# A nanobody against a cysteine-rich surface of a DUF2769 protein

The DUF2769 domain-containing protein from the Parcubacteria group posed a chemically mixed problem. The site, built from loops and short helices, combined methionine, isoleucine and proline side chains with exposed backbone and a scattering of charges. A binder had to cover the nonpolar parts while leaving the polar groups with partners, either its own atoms or water.

Target sequence: MKPIDSQENLIKCICGRCPLYTDCNRGKKEGLFCARQKSVCPLDNTKMCICGACPVYDENKLAGGYFCIKEISEQ

Starting nanobody: QLQLVESGGGLVQAGGSLRLSCTASGSAYAMGWFRQGPGKEREFVAVIYSRGGKTYYVDSVKGRFTISRDNAKNTLYLQMNSLKSEDTAVYYCAAVIITPTGVDTYWGKGTRVTVSS

Folding the sequences together gives this model.
């Protein structure tokens, strides 16, 4: 279920083009949140998540969204 | 410049249903609904993506709300069933367009939904 943290997936990743992605994320070289871990940056959850449009999301049959934010978890 | 116009809001009794519409002036990468209740921050409700038609809902509305889209009319819908008083909010249509140089998010002005007990 969880995508592999690989160069192939990093190339496919669209996190850097997401409305939530900020200069804080870019400076810390964060990305590929669905394979890695949530962001350490303050992110605005009032913005629209685009995870469901990501090739990595699709290929790994992920569900949910907002993987960059802690409140989105498996239960 | 994408324009979004919501409609369909109103007053409804708990347990009732409403269908919200959002007409867009063009197509978008993703479209969705957010809502802002009295004294609260705007929160995510539902999103539908142009790629593959996937949908995602906040847990509190799963099984009660259905997001859908009519591509021929550039219209986004939110079917709201089994409404509860906590669903009272201004509902906003949102859309994301991804460009070669960045990402643009567009918001409608909102449509008010009031659920009475």
């Amino acid at each position: 279920m969880k995508p592999i943290d690989s160069q192939e997936n990093l190339i496919k990743c669209i996190c850097g083009r997401c409305p939530l992605y900020t200069d804080c994320n870019r400076g810390k070289k964060e990305g590929l949140f669905c394979a890695r871990q949530k962001s350490v940056c303050p992110l605005d959850n009032t913005k629209m998540c685009i995870c469901g449009a990501c090739p990595v999301y699709d290929e790994n049959k992920l569900a949910g969204g907002y993987f960059c934010i802690k409140e989105i978890s498996e239960q | 410049q994408l324009q979004l116009v919501e409609s369909g809001g109103g007053l409804v009794q708990a347990g009732g249903s409403l269908r919200l519409s959002c007409t867009a002036s063009g197509s978008a990468y993703a479209m969705g609904w957010f809502r802002q209740g009295p004294g609260k921050e705007r929160e995510f409700v539902a999103v539908i993506y142009s790629r593959g038609g996937k949908t995602y809902y906040v847990d509190s509305v799963k099984g009660r709300f259905t997001i859908s889209r009519d591509n021929a009319k550039n219209t986004l819908y939110l079917q709201m069933n089994s409404l509860k008083s906590e669903d009272t909010a201004v509902y906003y249509c949102a859309a994301v367009i991804i460009t070669p140089t960045g990402v643009d998010t567009y918001w409608g002005k909102g449509t008010r939904v009031t659920v009475s007990s």

All the structures and binding outcomes here came from structure prediction, and none was measured. Residues are numbered sequentially along each chain, without an antibody numbering scheme. Each mutant was compared with the baseline, meaning the best design up to that point.

In the starting model, the nanobody's Phe34, Val47 and Val96 gathered around target Met48, while its Phe44 and Tyr56 lay against target Tyr66. Of the three binding loops, CDR1 touched target Ala53, CDR2 ran along the stretch from target Cys49 to Asp58, and CDR3 reached target Arg17 and Pro19.

## CDR2 and the backbone at target Cys49

The first substitution, Tyr49 to Trp in CDR2, was computed to be favorable. The tyrosine had made a hydrogen bond to the backbone of target Cys49 and rested on target Ile50, Gly52 and Ala53. Tryptophan preserved all of this and also packed against Cys49 itself. Nearby, binder Tyr29 picked up target Ile50, and binder Ile98 picked up target Arg17. The indole probably suited this stretch because it offered a broader face while still supplying a hydrogen bond donor. Trp49 entered the baseline.

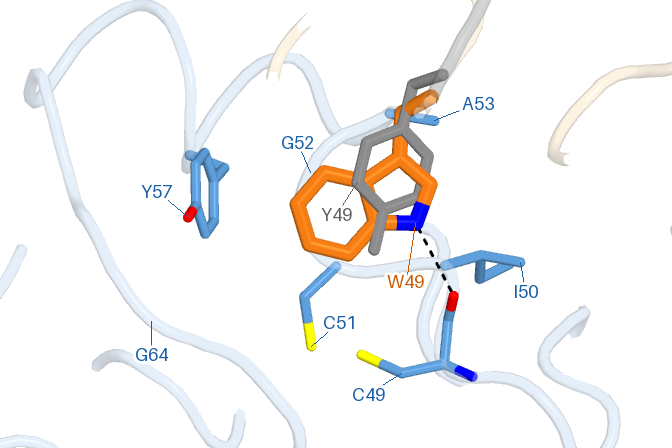
Tyr49 to Trp beside target Cys49, Ile50, Gly52 and Ala53, with the old side chain in gray, the new one in orange and target residues in blue. In every panel, a dashed line is a polar contact in that particular model; the text counts only contacts that most of the models share.

## CDR3 against target Met48 and Pro19

Val96 to Glu, near the start of CDR3, was computed to be unfavorable. Valine had touched both Pro19 and Met48 of the target, whereas glutamate kept only Met48. Binder Ala94 gained a contact with that methionine, but binder Tyr29 lost target Ile14 and Ile50, and binder Ile98 lost target Arg17. The likely cost was that of placing a carboxylate among nonpolar side chains, and valine stayed.

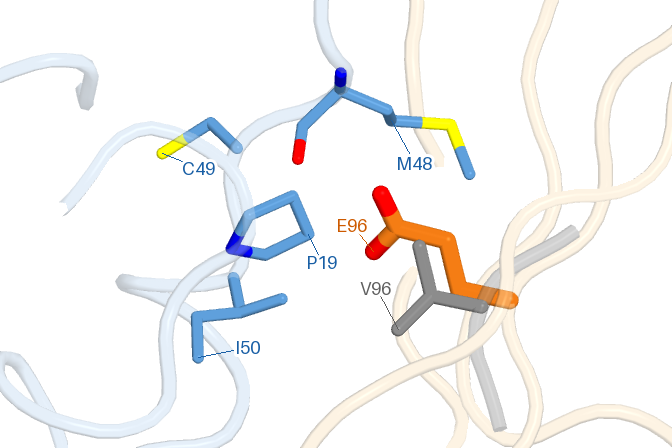
Val96 to Glu, with target Pro19, Met48, Cys49 and Ile50.

Further along CDR3, Val103 to Thr was computed to be neutral. Valine had leaned on target Arg17 and Pro19, and the similarly shaped threonine retained the proline contact. Binder Thr99 gained a backbone hydrogen bond to target Arg17 as binder Ile98 lost its packing there. These small changes may have cancelled, and the baseline was left as it was.

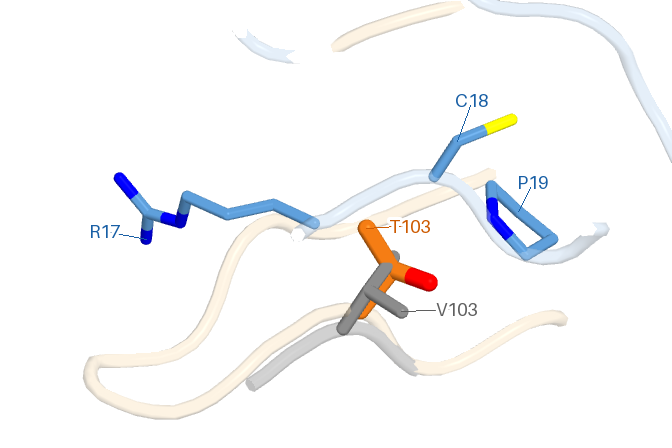
Val103 to Thr, with target Arg17, Cys18 and Pro19.

## Around the three binding loops

Changing Arg51 to Asn in CDR2 made no appreciable difference to predicted binding. Arginine had stretched across target Ala53 and Pro55, while the shorter asparagine reached only Ala53. Contacts from binder Tyr29 to target Ile14 and from binder Ile98 to target Arg17 also lapsed. The arginine's salt bridge to target Asp58, seen in the starting model, was absent from this baseline model, which may explain why so little was at stake. Arg51 was retained.

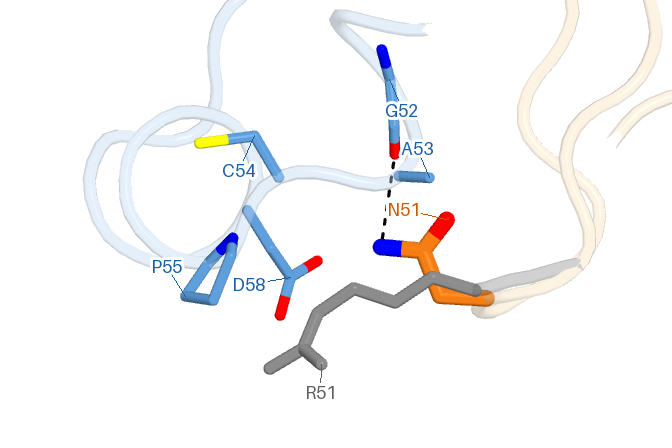
Arg51 to Asn near target Ala53, Pro55 and Asp58.

The CDR3 mutant Pro100 to Thr was computed to be neutral and was not carried forward. Neither residue made a persistent contact with the target, and the loop apparently did not depend on the rigidity of proline.

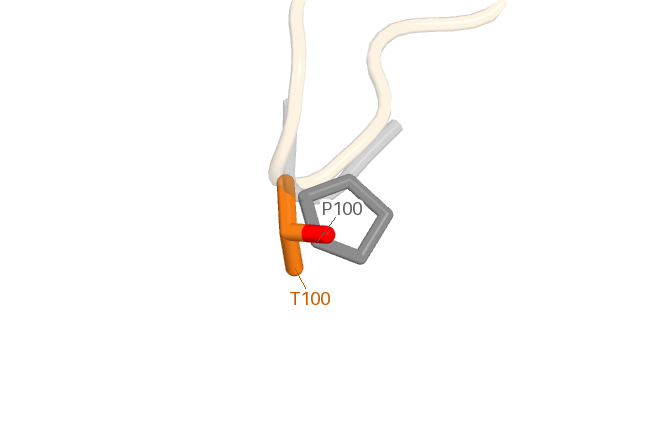
Pro100 to Thr, with no target residue near enough to be drawn.

At the end of CDR1, Met31 to Val left computed binding essentially unchanged. Both side chains only grazed target Met48. Binder Ala30, Trp49 and Arg51 gained packing against target Met48, Tyr57 and Asp58, respectively, while binder Tyr29 lost its hydrogen bond to the backbone of target Ala53. With no net benefit from this reshuffling, methionine remained.

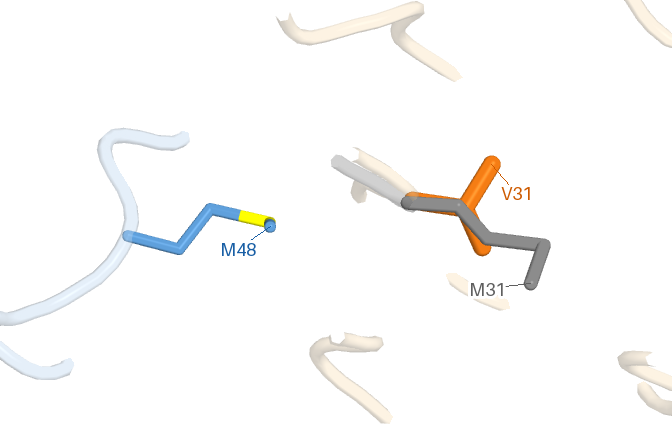
Met31 to Val, with target Met48.

Thr105 to Trp, toward the end of CDR3, was computed to be unfavorable and was set aside. Threonine had been at the very edge of contact with target Pro19. The mutant could not be placed on the target with confidence, so there were no reliable new contacts to interpret. A bulky ring may have been hard to accommodate, but that was only a guess.

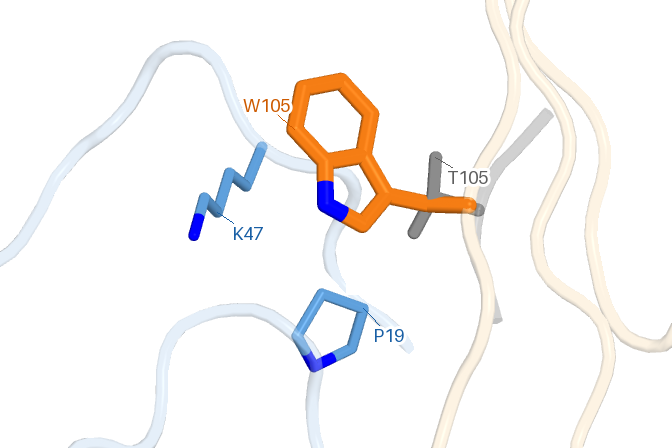
Thr105 to Trp, with target Pro19 and Lys47.

In CDR1, Tyr29 to Asp was computed to be favorable. Local contacts did not explain this: tyrosine had packed on target Ile14, Ile50 and Ala53 and hydrogen-bonded to the Ala53 backbone, whereas aspartate merely brushed Ala53.

The gains lay elsewhere. Binder Lys54 formed a hydrogen bond to the backbone of target Leu62, binder Ile98 moved its packing from target Arg17 to Ile50, and binder Thr99 made a backbone hydrogen bond to target Arg17. Binder Val96, meanwhile, lost target Pro19. Removing the ring may have let the neighboring loops settle more comfortably. Asp29 joined Trp49 in the baseline.

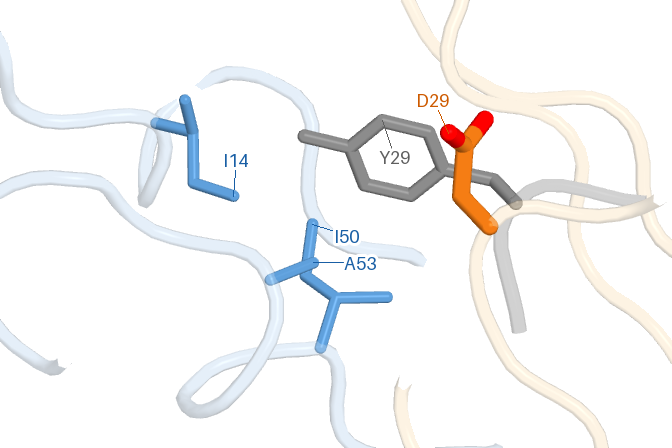
Tyr29 to Asp, with target Ile14, Ile50 and Ala53.

## The side chains surrounding target Met48

Val47 to Ala, at the base of CDR2, was computed to be unfavorable. Valine had packed against target Met48, which alanine scarcely reached, and the salt bridge between binder Arg51 and target Asp58, present in this baseline, was lost too. Taking away two methyl groups probably left the methionine less well enclosed. Val47 was kept.

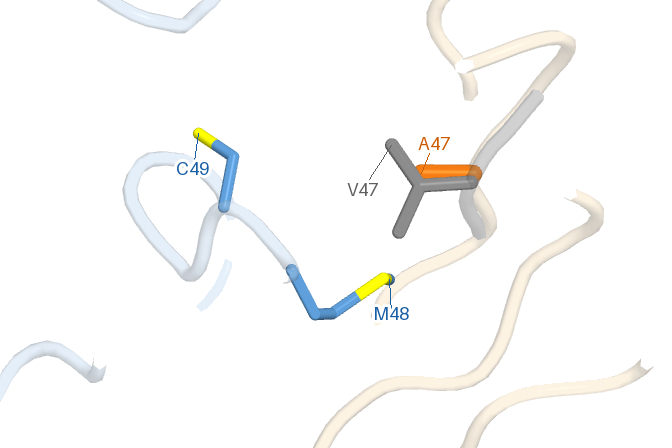
Val47 to Ala beside target Met48 and Cys49.

For Val96 to Met, the computed effect was unfavorable as well. In this baseline, valine touched target Met48 and Ile50, while methionine touched target Pro19 and Met48. Binder Val103 took up contact with target Ile50, but binder Phe34 lost target Thr46. Since both glutamate and methionine fared worse than valine, charge could not be the whole explanation, and the position seemed to prefer a compact, branched side chain. Valine again stayed.

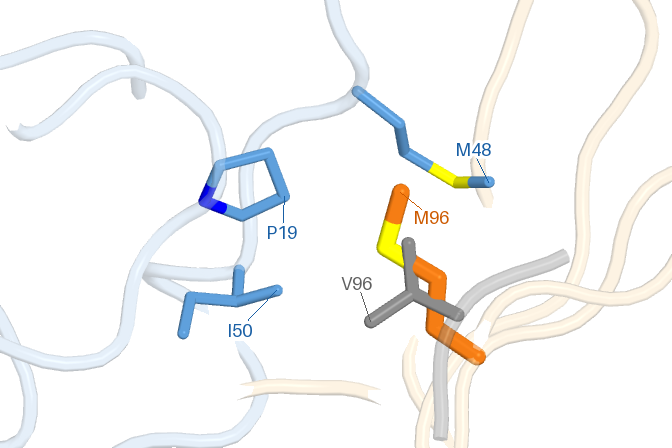
Val96 to Met among target Pro19, Met48 and Ile50.

## CDR3 and CDR1 at the rim

The CDR3 substitution Gly102 to Tyr was computed to be unfavorable and was dropped. Glycine had made glancing contact with target Arg17, and tyrosine found no lasting partner, so the contacts said little about the cause. Glycine can adopt backbone angles that strain other residues, and the loop may have needed that freedom.

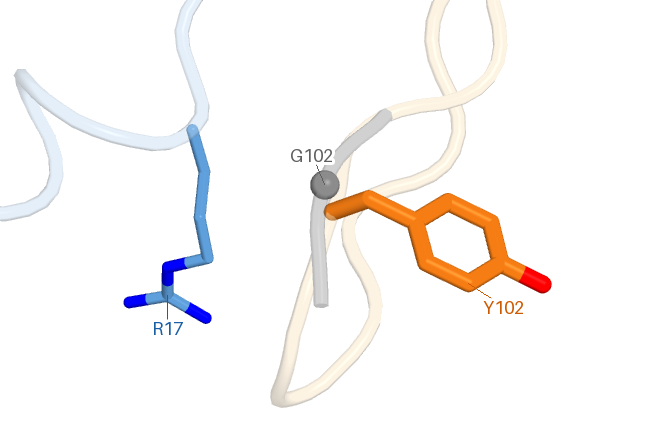
Gly102 to Tyr, with target Arg17.

Back in CDR1, Asp29 to Glu was computed to be neutral. Both acids only skimmed target Ala53. Binder Ala30, Val96 and Ile98 gained contacts with target Met48, Pro19 and Arg17, respectively, without shifting the outcome. This fitted the idea that losing the ring, or perhaps adding a negative charge, had mattered more than any particular contact of aspartate. The baseline kept Asp29.

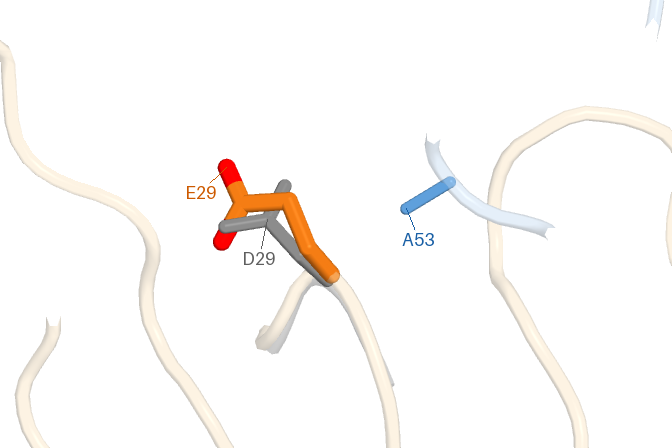
Asp29 to Glu, with target Ala53.

Thr105 to Met in CDR3 was computed to be unfavorable. Where threonine had hardly reached target Pro19, methionine lay against target Pro19, Lys47 and Met48, although across the interface binder Lys54 lost target Tyr57. More local contact evidently did not mean better predicted binding. Together with the tryptophan mutant, this suggested that large side chains here disturbed the loop or the seating of the nanobody. Thr105 remained.

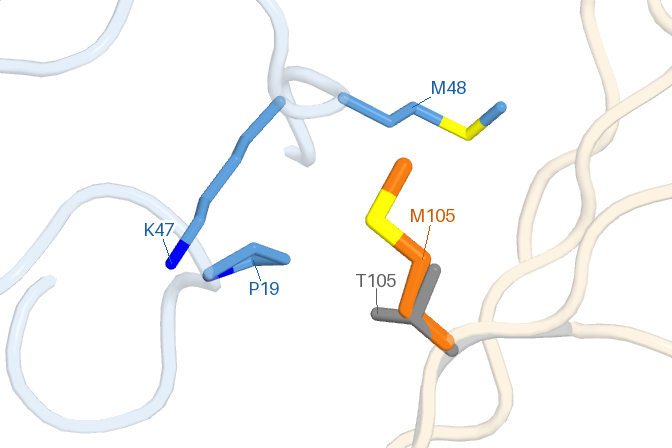
Thr105 to Met, with target Pro19, Lys47 and Met48.

## The target backbone at Cys49 and Arg17

In CDR2, Trp49 to Ile was computed to be strongly unfavorable. Tryptophan had hydrogen-bonded to the backbone of target Cys49 and covered target Cys49, Ile50 and Gly52. Isoleucine, whose side chain has no donor, touched only target Gly52 and Ala53.

The losses spread along the loop, as binder Arg51 came away from target Ala53 and Pro55 and binder Lys54 lost its hydrogen bond to target Leu62. A new hydrogen bond from binder Tyr56 to target Lys70 did not compensate. Tyrosine and tryptophan both offered a flat ring with a donor, and that combination probably anchored CDR2 in a way that hydrophobicity alone could not. Trp49 stayed.

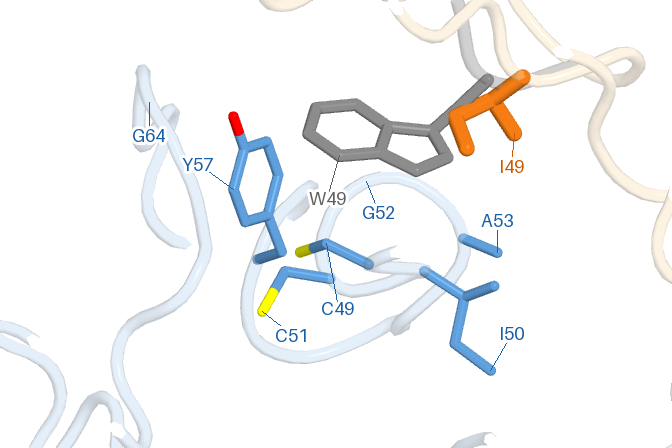
Trp49 to Ile beside target Cys49, Ile50, Gly52 and Ala53.

Val103 to Thr, now made in the baseline carrying Asp29, was computed to be favorable. Valine had packed against target Arg17 and Pro19. Threonine held on to the proline and formed a hydrogen bond to the Arg17 backbone, which it had not done in the earlier, neutral mutant. The two backgrounds differed only at position 29, so that substitution may have let CDR3 sit where the hydroxyl could find a partner. Thr103 was carried forward.

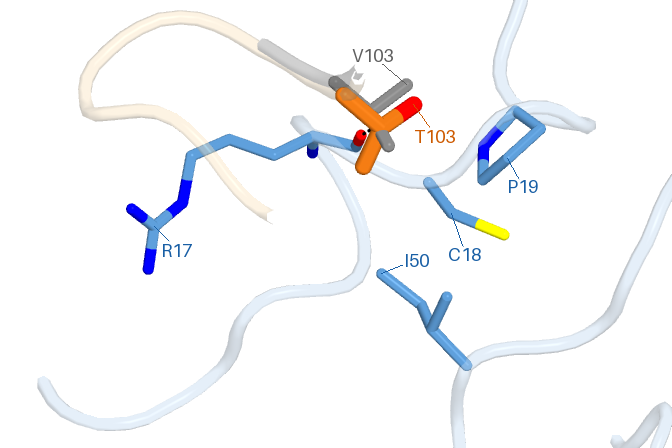
Val103 to Thr, with target Arg17, Cys18, Pro19 and Ile50.

Gly32 to Gln, on the strand leading out of CDR1, was computed to be unfavorable. Glycine had only just reached target Met48, while glutamine packed on it and hydrogen-bonded to target Tyr66 and the backbone of target Cys49. Binder Arg42 and Trp49 also gained packing on target Thr46 and Cys51, respectively, and binder Tyr56 gained a hydrogen bond to target Gln75.

However, established contacts gave way: binder Val47 lost target Met48, binder Trp49 lost target Ala53, and binder Tyr56 lost target Tyr66. Glutamine seemed to have wedged into space that its neighbors needed, and its hydrogen bonds may not have repaid the cost of burying an amide. Glycine was retained.

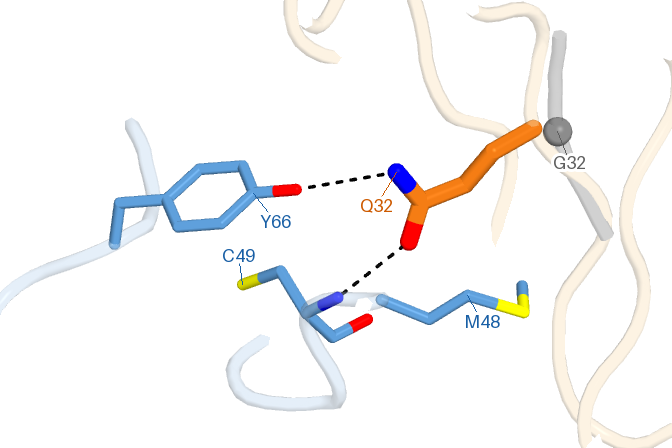
Gly32 to Gln, with target Met48, Cys49 and Tyr66.

## The interface as a whole

The best design combined Tyr29 to Asp, Tyr49 to Trp and Val103 to Thr. Its binding was computed to be far more favorable than that of the starting nanobody, and its interface was predicted with confidence.

Final nanobody: QLQLVESGGGLVQAGGSLRLSCTASGSADAMGWFRQGPGKEREFVAVIWSRGGKTYYVDSVKGRFTISRDNAKNTLYLQMNSLKSEDTAVYYCAAVIITPTGTDTYWGKGTRVTVSS

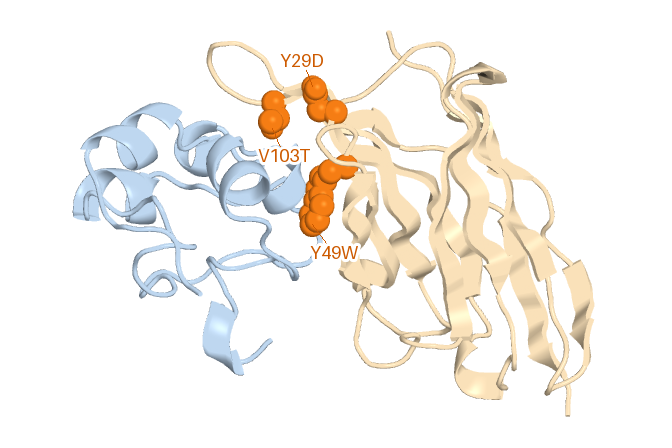
The whole final complex, with the target in pale blue, the binder in pale orange and the side chains that differ from the start as orange spheres.

The predictions favored, most clearly, an aromatic hydrogen bond donor at binder position 49, with tryptophan the best of those tried, lying over target Cys49 to Ala53. Around target Met48, where binder Phe34 also packed, they favored valines at positions 47 and 96 and glycine at 32. In CDR3 they favored a threonine at 103 that could touch target Pro19 and bond to the Arg17 backbone, though only once a smaller, acidic residue had replaced the tyrosine at 29.

Other contacts completed the modelled interface without being tested by substitution. Binder Phe44 and Tyr56 covered target Tyr66, binder Lys54 engaged target Tyr57 and Leu62, binder Ile98 and Thr99 met target Ile50 and Arg17, respectively, and binder Asp59 paired with target Lys70. Binder Arg51 paired with target Asp58 in the final model, but like positions 31 and 100, it had tolerated the one replacement tried.

The predictions disfavored an aliphatic residue at 49, a smaller one at 47, a longer or charged one at 96, and added bulk at 32, 102 or 105. On this surface they rewarded snug nonpolar packing and hydrogen bonds to the target's backbone, provided that neither displaced the core contacts around them.